# Reading an antibody interface, variant by variant

The target is a bacteriocin immunity protein from Bacilli. Its binding site combines an N-terminal loop with neighbouring helices, and the binder is an antibody Fv.

Target sequence: MRKLNWFSGGTERSDQAETIIHDLLNQLPSELRTAPLQKVLTSYLKELERKDTSVPLILSRMNLDIAKTIRNNKINLTEFQSQKLKELTNLSSIRYGY

Starting Fv: VH: QVQLQESGPGLVKPSETLSLTCTVSGFSVSSYYLHWVRQAPGKGLEWLGVISSSGSTNYNTPFTSRLTISVDTSKNQFSLKLSSVTAADTAVYYCARMGARGLSHWGQGTLVTVSS VL: EIVLTQSPDFQSVTPKEKVTITCRASQSIGLSLHWYQQKPDQSPKLLIKHAFVQMSGIPSRFSGSGSGTDFTLTINSLEAEDAATYYCQQTKSSPSTFGQGTKLEIK

The target's loop spans L4 to E12, while its helices contribute residues from D15 to N26 and T42 to E49. HC and LC mark the antibody's heavy and light chains, and unprefixed residues belong to the target. Numbering is sequential along each chain.

Every structure and binding outcome here is computed, not measured. Each variant is built on and compared with the reference, the best design so far.

## 1. HC Y33N

Problem: How is HC Y33N expected to affect binding?

Solution: Predicted binding is comparable, and the reference stays. Tyrosine rests against W6 and S8. Asparagine still touches W6 and hydrogen bonds to S8 and the backbone of N5, W6 and S8. These bonds, with new loop contacts nearby, may offset the missing ring.

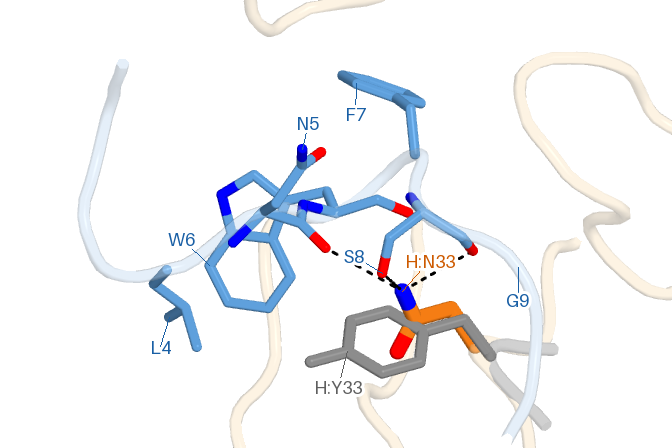
HC Y33N beside N5, W6 and S8, with the old side chain gray, the new orange and target residues blue. Throughout, dashed lines are the polar contacts of just the one model drawn; the text follows the consensus of the predictions, so the two can differ.

## 2. HC A100H/LC S94V

Problem: Would HC A100H/LC S94V mature affinity?

Solution: No, predicted affinity erodes sharply. In the reference, HC A100 meets E18 and LC S94 meets F7. The variant cannot be placed reliably. Either larger side chain might crowd the interface.

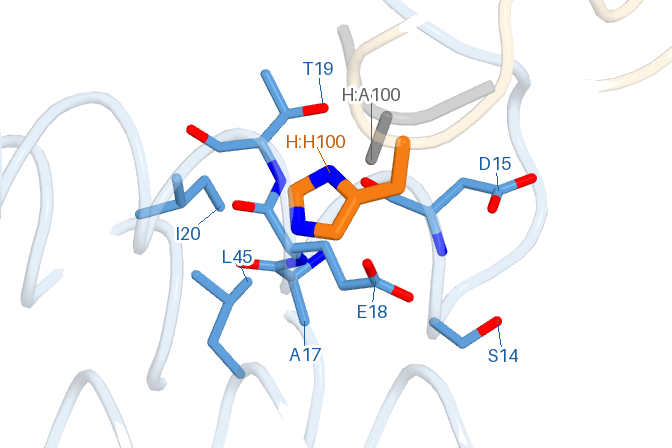
HC A100H near D15 and E18, overlaid on the reference pose.

## 3. HC T57Y

Problem: How does HC T57Y compare with the reference?

Solution: Its predicted affinity falls far short. Threonine only grazes W6, and the tyrosine variant has no dependable binding geometry. So slight a contact does not explain the loss.

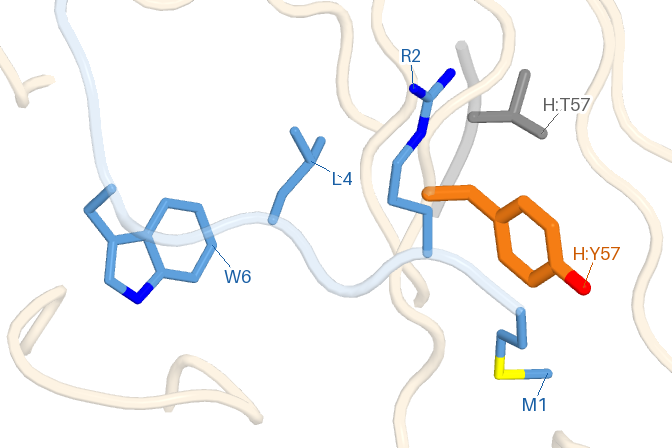
HC T57Y near L4 and W6.

## 4. HC A100I

Problem: Does HC A100I tighten or loosen binding?

Solution: Modelled binding loosens greatly. Alanine fits against E18, whereas isoleucine leaves the complex uncertain. There is probably too little room against this helix for a branched side chain.

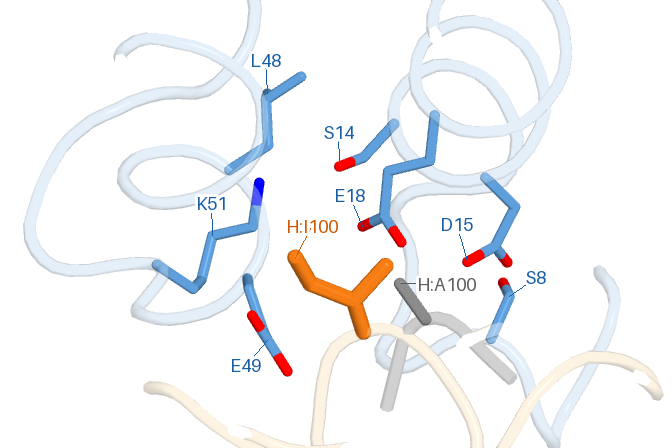
HC A100I near D15 and E18.

## 5. HC H35M/HC G99S

Problem: Does HC H35M/HC G99S hold the target more tightly?

Solution: Yes, by prediction, and it becomes the reference. Methionine contacts F7, as histidine did. Where glycine merely brushed G9, serine offers a hydroxyl that hydrogen bonds to the acidic D15. HC R101 also gains packing and a backbone hydrogen bond with F7, and LC V53 reaches K46. This comparison alone cannot credit either substitution.

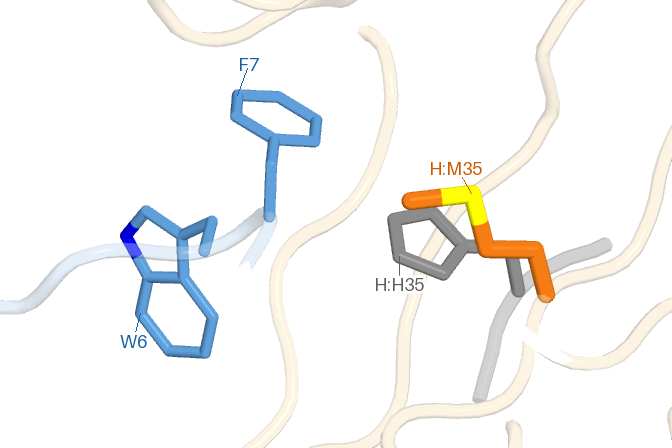
HC H35M beside W6 and F7.

## 6. LC G30I

Problem: Does LC G30I cost any binding?

Solution: Yes, the predicted loss is large. Isoleucine leans on N26, which glycine hardly reached, and LC S56 gains a backbone hydrogen bond to E49. However, HC W47 loses F7, while HC S56 and HC N58 lose W6. The local gain seems to come at the expense of the loop's aromatic rings.

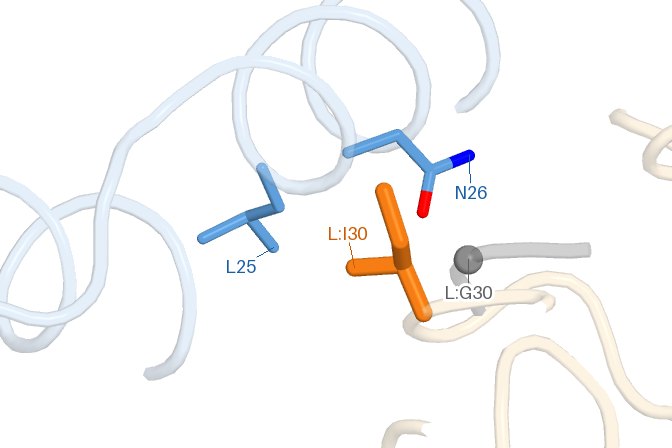
LC G30I beside L25 and N26.

## 7. HC Y33T/LC V53A

Problem: What should we expect from HC Y33T/LC V53A?

Solution: Binding is predicted to be impaired. Threonine trades tyrosine's contacts with N5, W6 and S8 for packing and a hydrogen bond at G9. Alanine gives up valine's contacts with L45, K46 and E49, and LC S32 loses its bond to N26. Both smaller residues cover less target surface, so either could contribute.

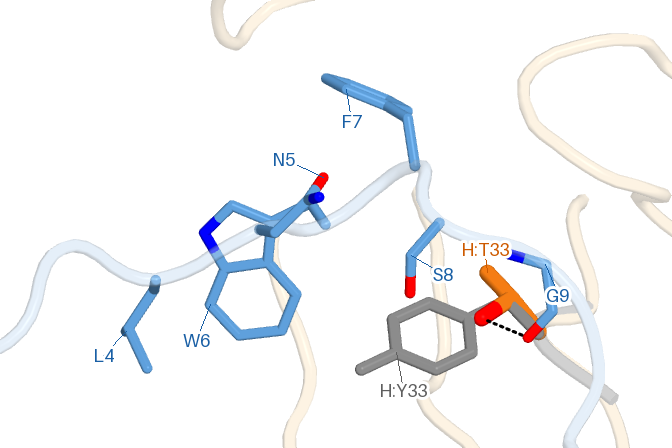
HC Y33T near W6, S8 and G9.

## 8. HC S52I/HC R101Y

Problem: Is HC S52I/HC R101Y an affinity-maturing change?

Solution: No, computed affinity drops steeply, with no trustworthy pose. HC S52 only skims W6, but HC R101 engages F7 and H22 and forms a salt bridge with D23. Tyrosine cannot supply that charge, a plausible cause, although the isoleucine may also matter.

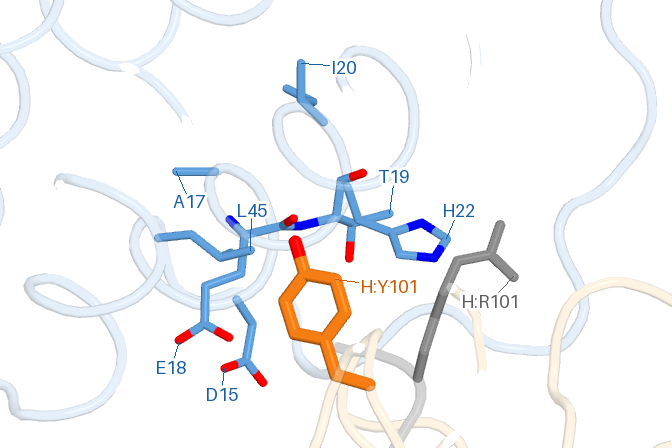
HC R101Y near T19 and H22, overlaid on the reference pose.

## 9. HC R101G/LC K49H

Problem: Where does HC R101G/LC K49H stand against the reference?

Solution: It falls far behind in predicted affinity, and its placement is unclear. The reference pairs HC R101 with D23, and LC K49 with E18 and E49. Glycine and a mostly neutral histidine probably leave these acids without partners, though their effects cannot be separated.

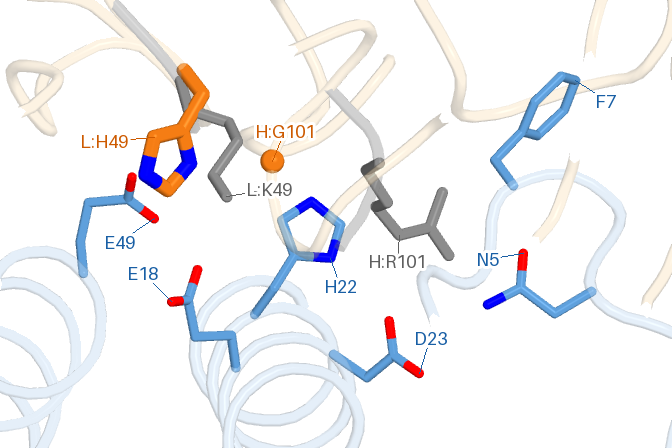
HC R101G/LC K49H near E18, D23 and E49, overlaid on the reference pose.

## 10. HC Y33W/HC R101I

Problem: With HC Y33W/HC R101I, is binding tighter or looser?

Solution: Much looser, by prediction, and no clear arrangement emerges. Tryptophan adds bulk where tyrosine met N5, W6 and S8, while isoleucine cannot reproduce arginine's salt bridge to D23. Either could be responsible.

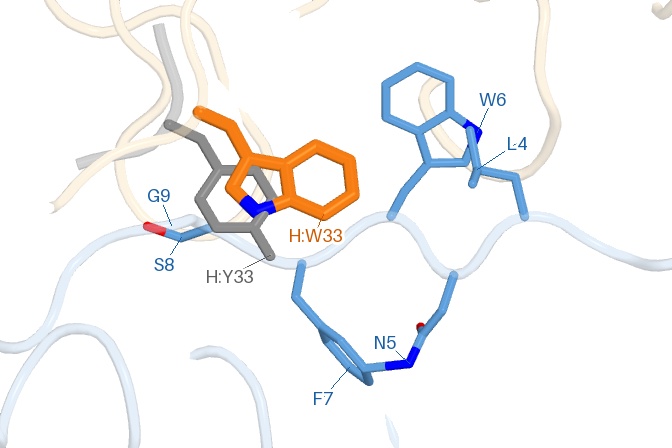
HC Y33W beside N5, W6 and S8.

## 11. HC S99T/LC M55N

Problem: Does HC S99T/LC M55N grip more firmly?

Solution: No, the modelled grip weakens greatly and the new contacts are unresolved. Threonine adds a methyl group where serine bonded to D15, and asparagine is shorter and more polar than the methionine lying against E49. Crowding, lost packing or both may be involved.

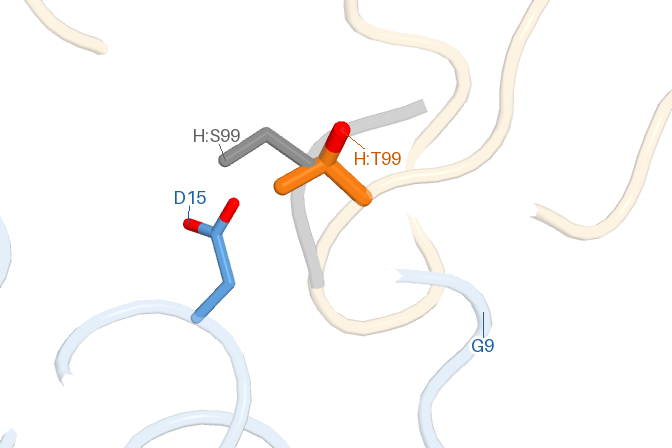
HC S99T near G9 and D15.

## 12. LC S96K

Problem: Is there a binding cost to LC S96K?

Solution: Yes, predicted binding declines. Serine sits against F7, but lysine finds no stable partner. The pose shifts, breaking contacts from HC S31 to T11, HC Y32 to E12 and HC Y33 to W6. A long, charged side chain seems ill suited to the space around F7.

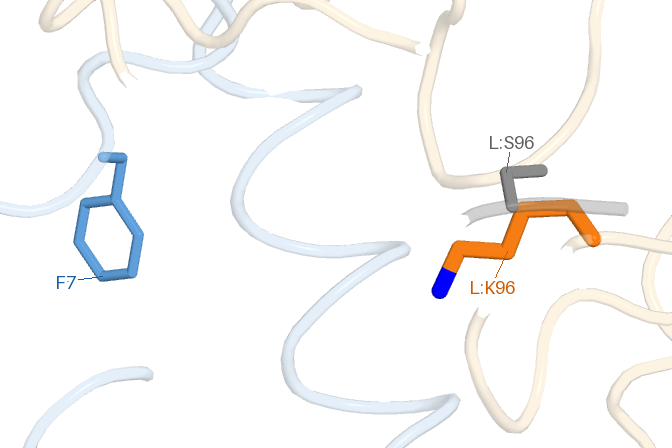
LC S96K beside F7.

## 13. HC M35H

Problem: What is the expected effect of HC M35H?

Solution: Predicted binding improves, making this the reference. Both residues contact F7, but with histidine restored, HC Y32 touches G9 and HC R101 hydrogen bonds to N5. The rigid ring may seat the loop better. Only HC G99S now differs from the start, which points to serine as the source of the earlier gain.

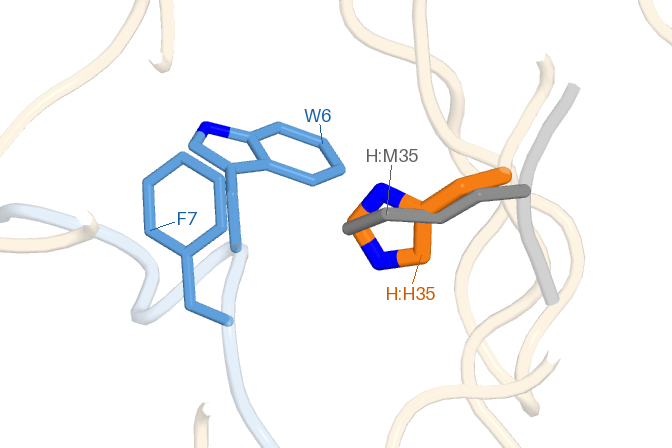
HC M35H beside W6 and F7.

## 14. HC M98W/LC G30T

Problem: Does HC M98W/LC G30T mature affinity?

Solution: No, predicted affinity falls heavily, without a reliable complex. Tryptophan may overfill the space where flexible methionine meets F7. Yet LC G30, on the fringe of N26, already responded poorly to isoleucine, so threonine is also suspect.

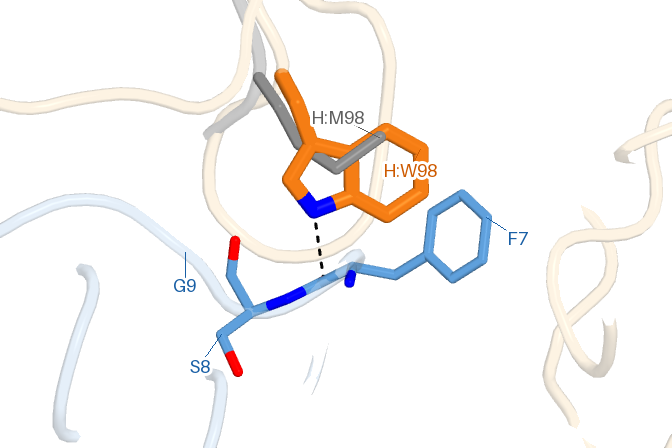
HC M98W near F7, S8 and G9.

## 15. LC L31I

Problem: How does LC L31I compare in affinity?

Solution: It is predicted to outperform the reference and replaces it. Isoleucine keeps leucine's contact with L25 and backbone hydrogen bond to N26, then adds packing against H22. Branching closer to the backbone appears to suit this helix face.

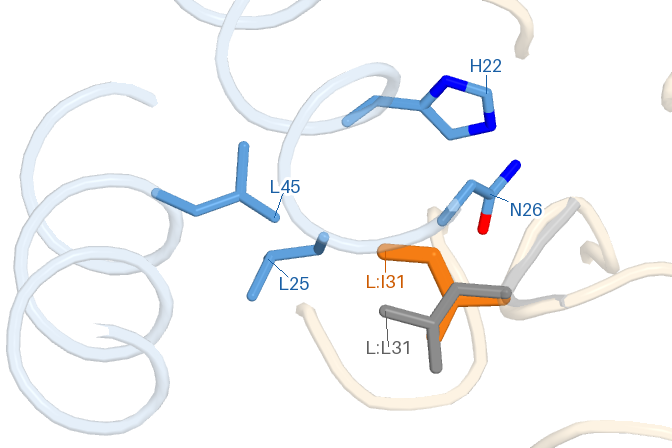
LC L31I beside H22, L25 and N26.

## 16. LC V53T/LC K92H

Problem: Is binding tightened or loosened by LC V53T/LC K92H?

Solution: Loosened, the prediction suggests. Threonine retains E49 but loses valine's contacts with L45 and K46, perhaps because a hydroxyl suits their hydrocarbon surfaces poorly. Histidine makes no lasting contact where lysine grazed N26, and HC A100 loses D15. Neither substitution is isolated.

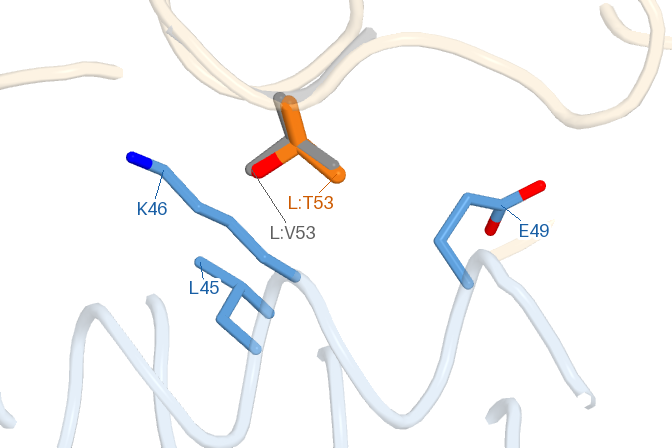
LC V53T near L45, K46 and E49.

## 17. LC S32Y

Problem: Does LC S32Y hold on more tightly?

Solution: No, its predicted hold is far weaker. Serine hydrogen bonds to H22 and N26, whereas tyrosine bonds to D23 and rests on N26. Despite gains at HC Y32 and LC H50, HC R101 loses its contacts with N5 and H22. The large ring probably disrupts this polar network.

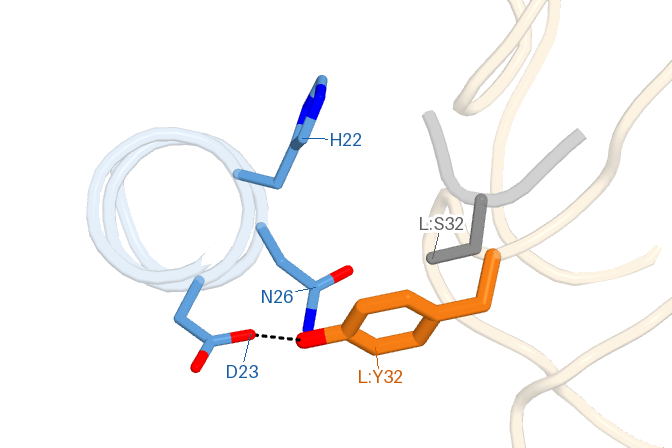
LC S32Y beside H22, D23 and N26.

## 18. HC A100T

Problem: Does HC A100T cost us anything?

Solution: Yes, computed binding weakens. Threonine preserves alanine's packing against D15 and E18 and adds a hydrogen bond to E18, but the backbone bond between HC S31 and T11 disappears. As with isoleucine, extra bulk may disturb the fit.

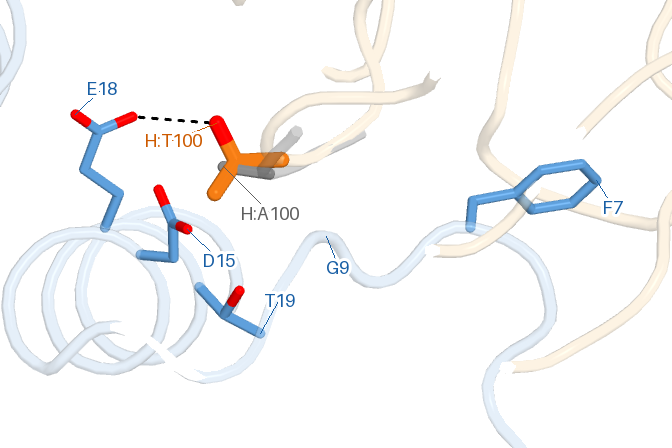
HC A100T near D15, E18 and T19.

## The best design

The best design is variant 15, carrying HC G99S/LC L31I. It is predicted to bind far better than the start, with a confidently modelled interface.

Final Fv: VH: QVQLQESGPGLVKPSETLSLTCTVSGFSVSSYYLHWVRQAPGKGLEWLGVISSSGSTNYNTPFTSRLTISVDTSKNQFSLKLSSVTAADTAVYYCARMSARGLSHWGQGTLVTVSS VL: EIVLTQSPDFQSVTPKEKVTITCRASQSIGISLHWYQQKPDQSPKLLIKHAFVQMSGIPSRFSGSGSGTDFTLTINSLEAEDAATYYCQQTKSSPSTFGQGTKLEIK

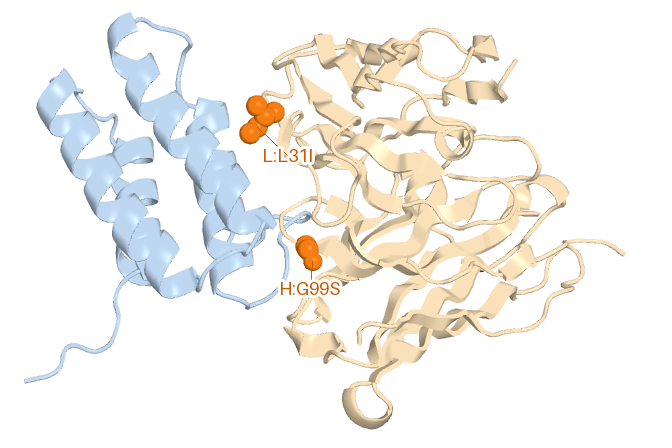
The final complex, with the target pale blue, the binder pale orange and the HC G99S/LC L31I side chains as orange spheres.

## What this target wants

At the loop, the predictions favor a close enclosure of two aromatic rings. HC H35, HC W47, HC M98 and the small LC T91, LC S94 and LC S96 surround F7. W6 rests against HC V50, HC S56, HC N58 and HC Y33, where asparagine does about as well.

Along the helices, they favor small residues: HC S99 bonding to D15, HC A100 beside E18, and LC S32 bonding to H22 and N26. Hydrophobic LC I31, LC F52 and LC V53 cover the surface around L25 and L45. The positive charges of HC R101 and LC K49 meet D23, E18 and E49 and look worth keeping, though both are replaced only in paired substitutions.

The predictions argue against extra bulk at HC T57, HC A100, LC G30 and LC S32, and against lysine at LC S96. Above all, they disfavor a new local contact that costs the antibody its hold on the target's loop.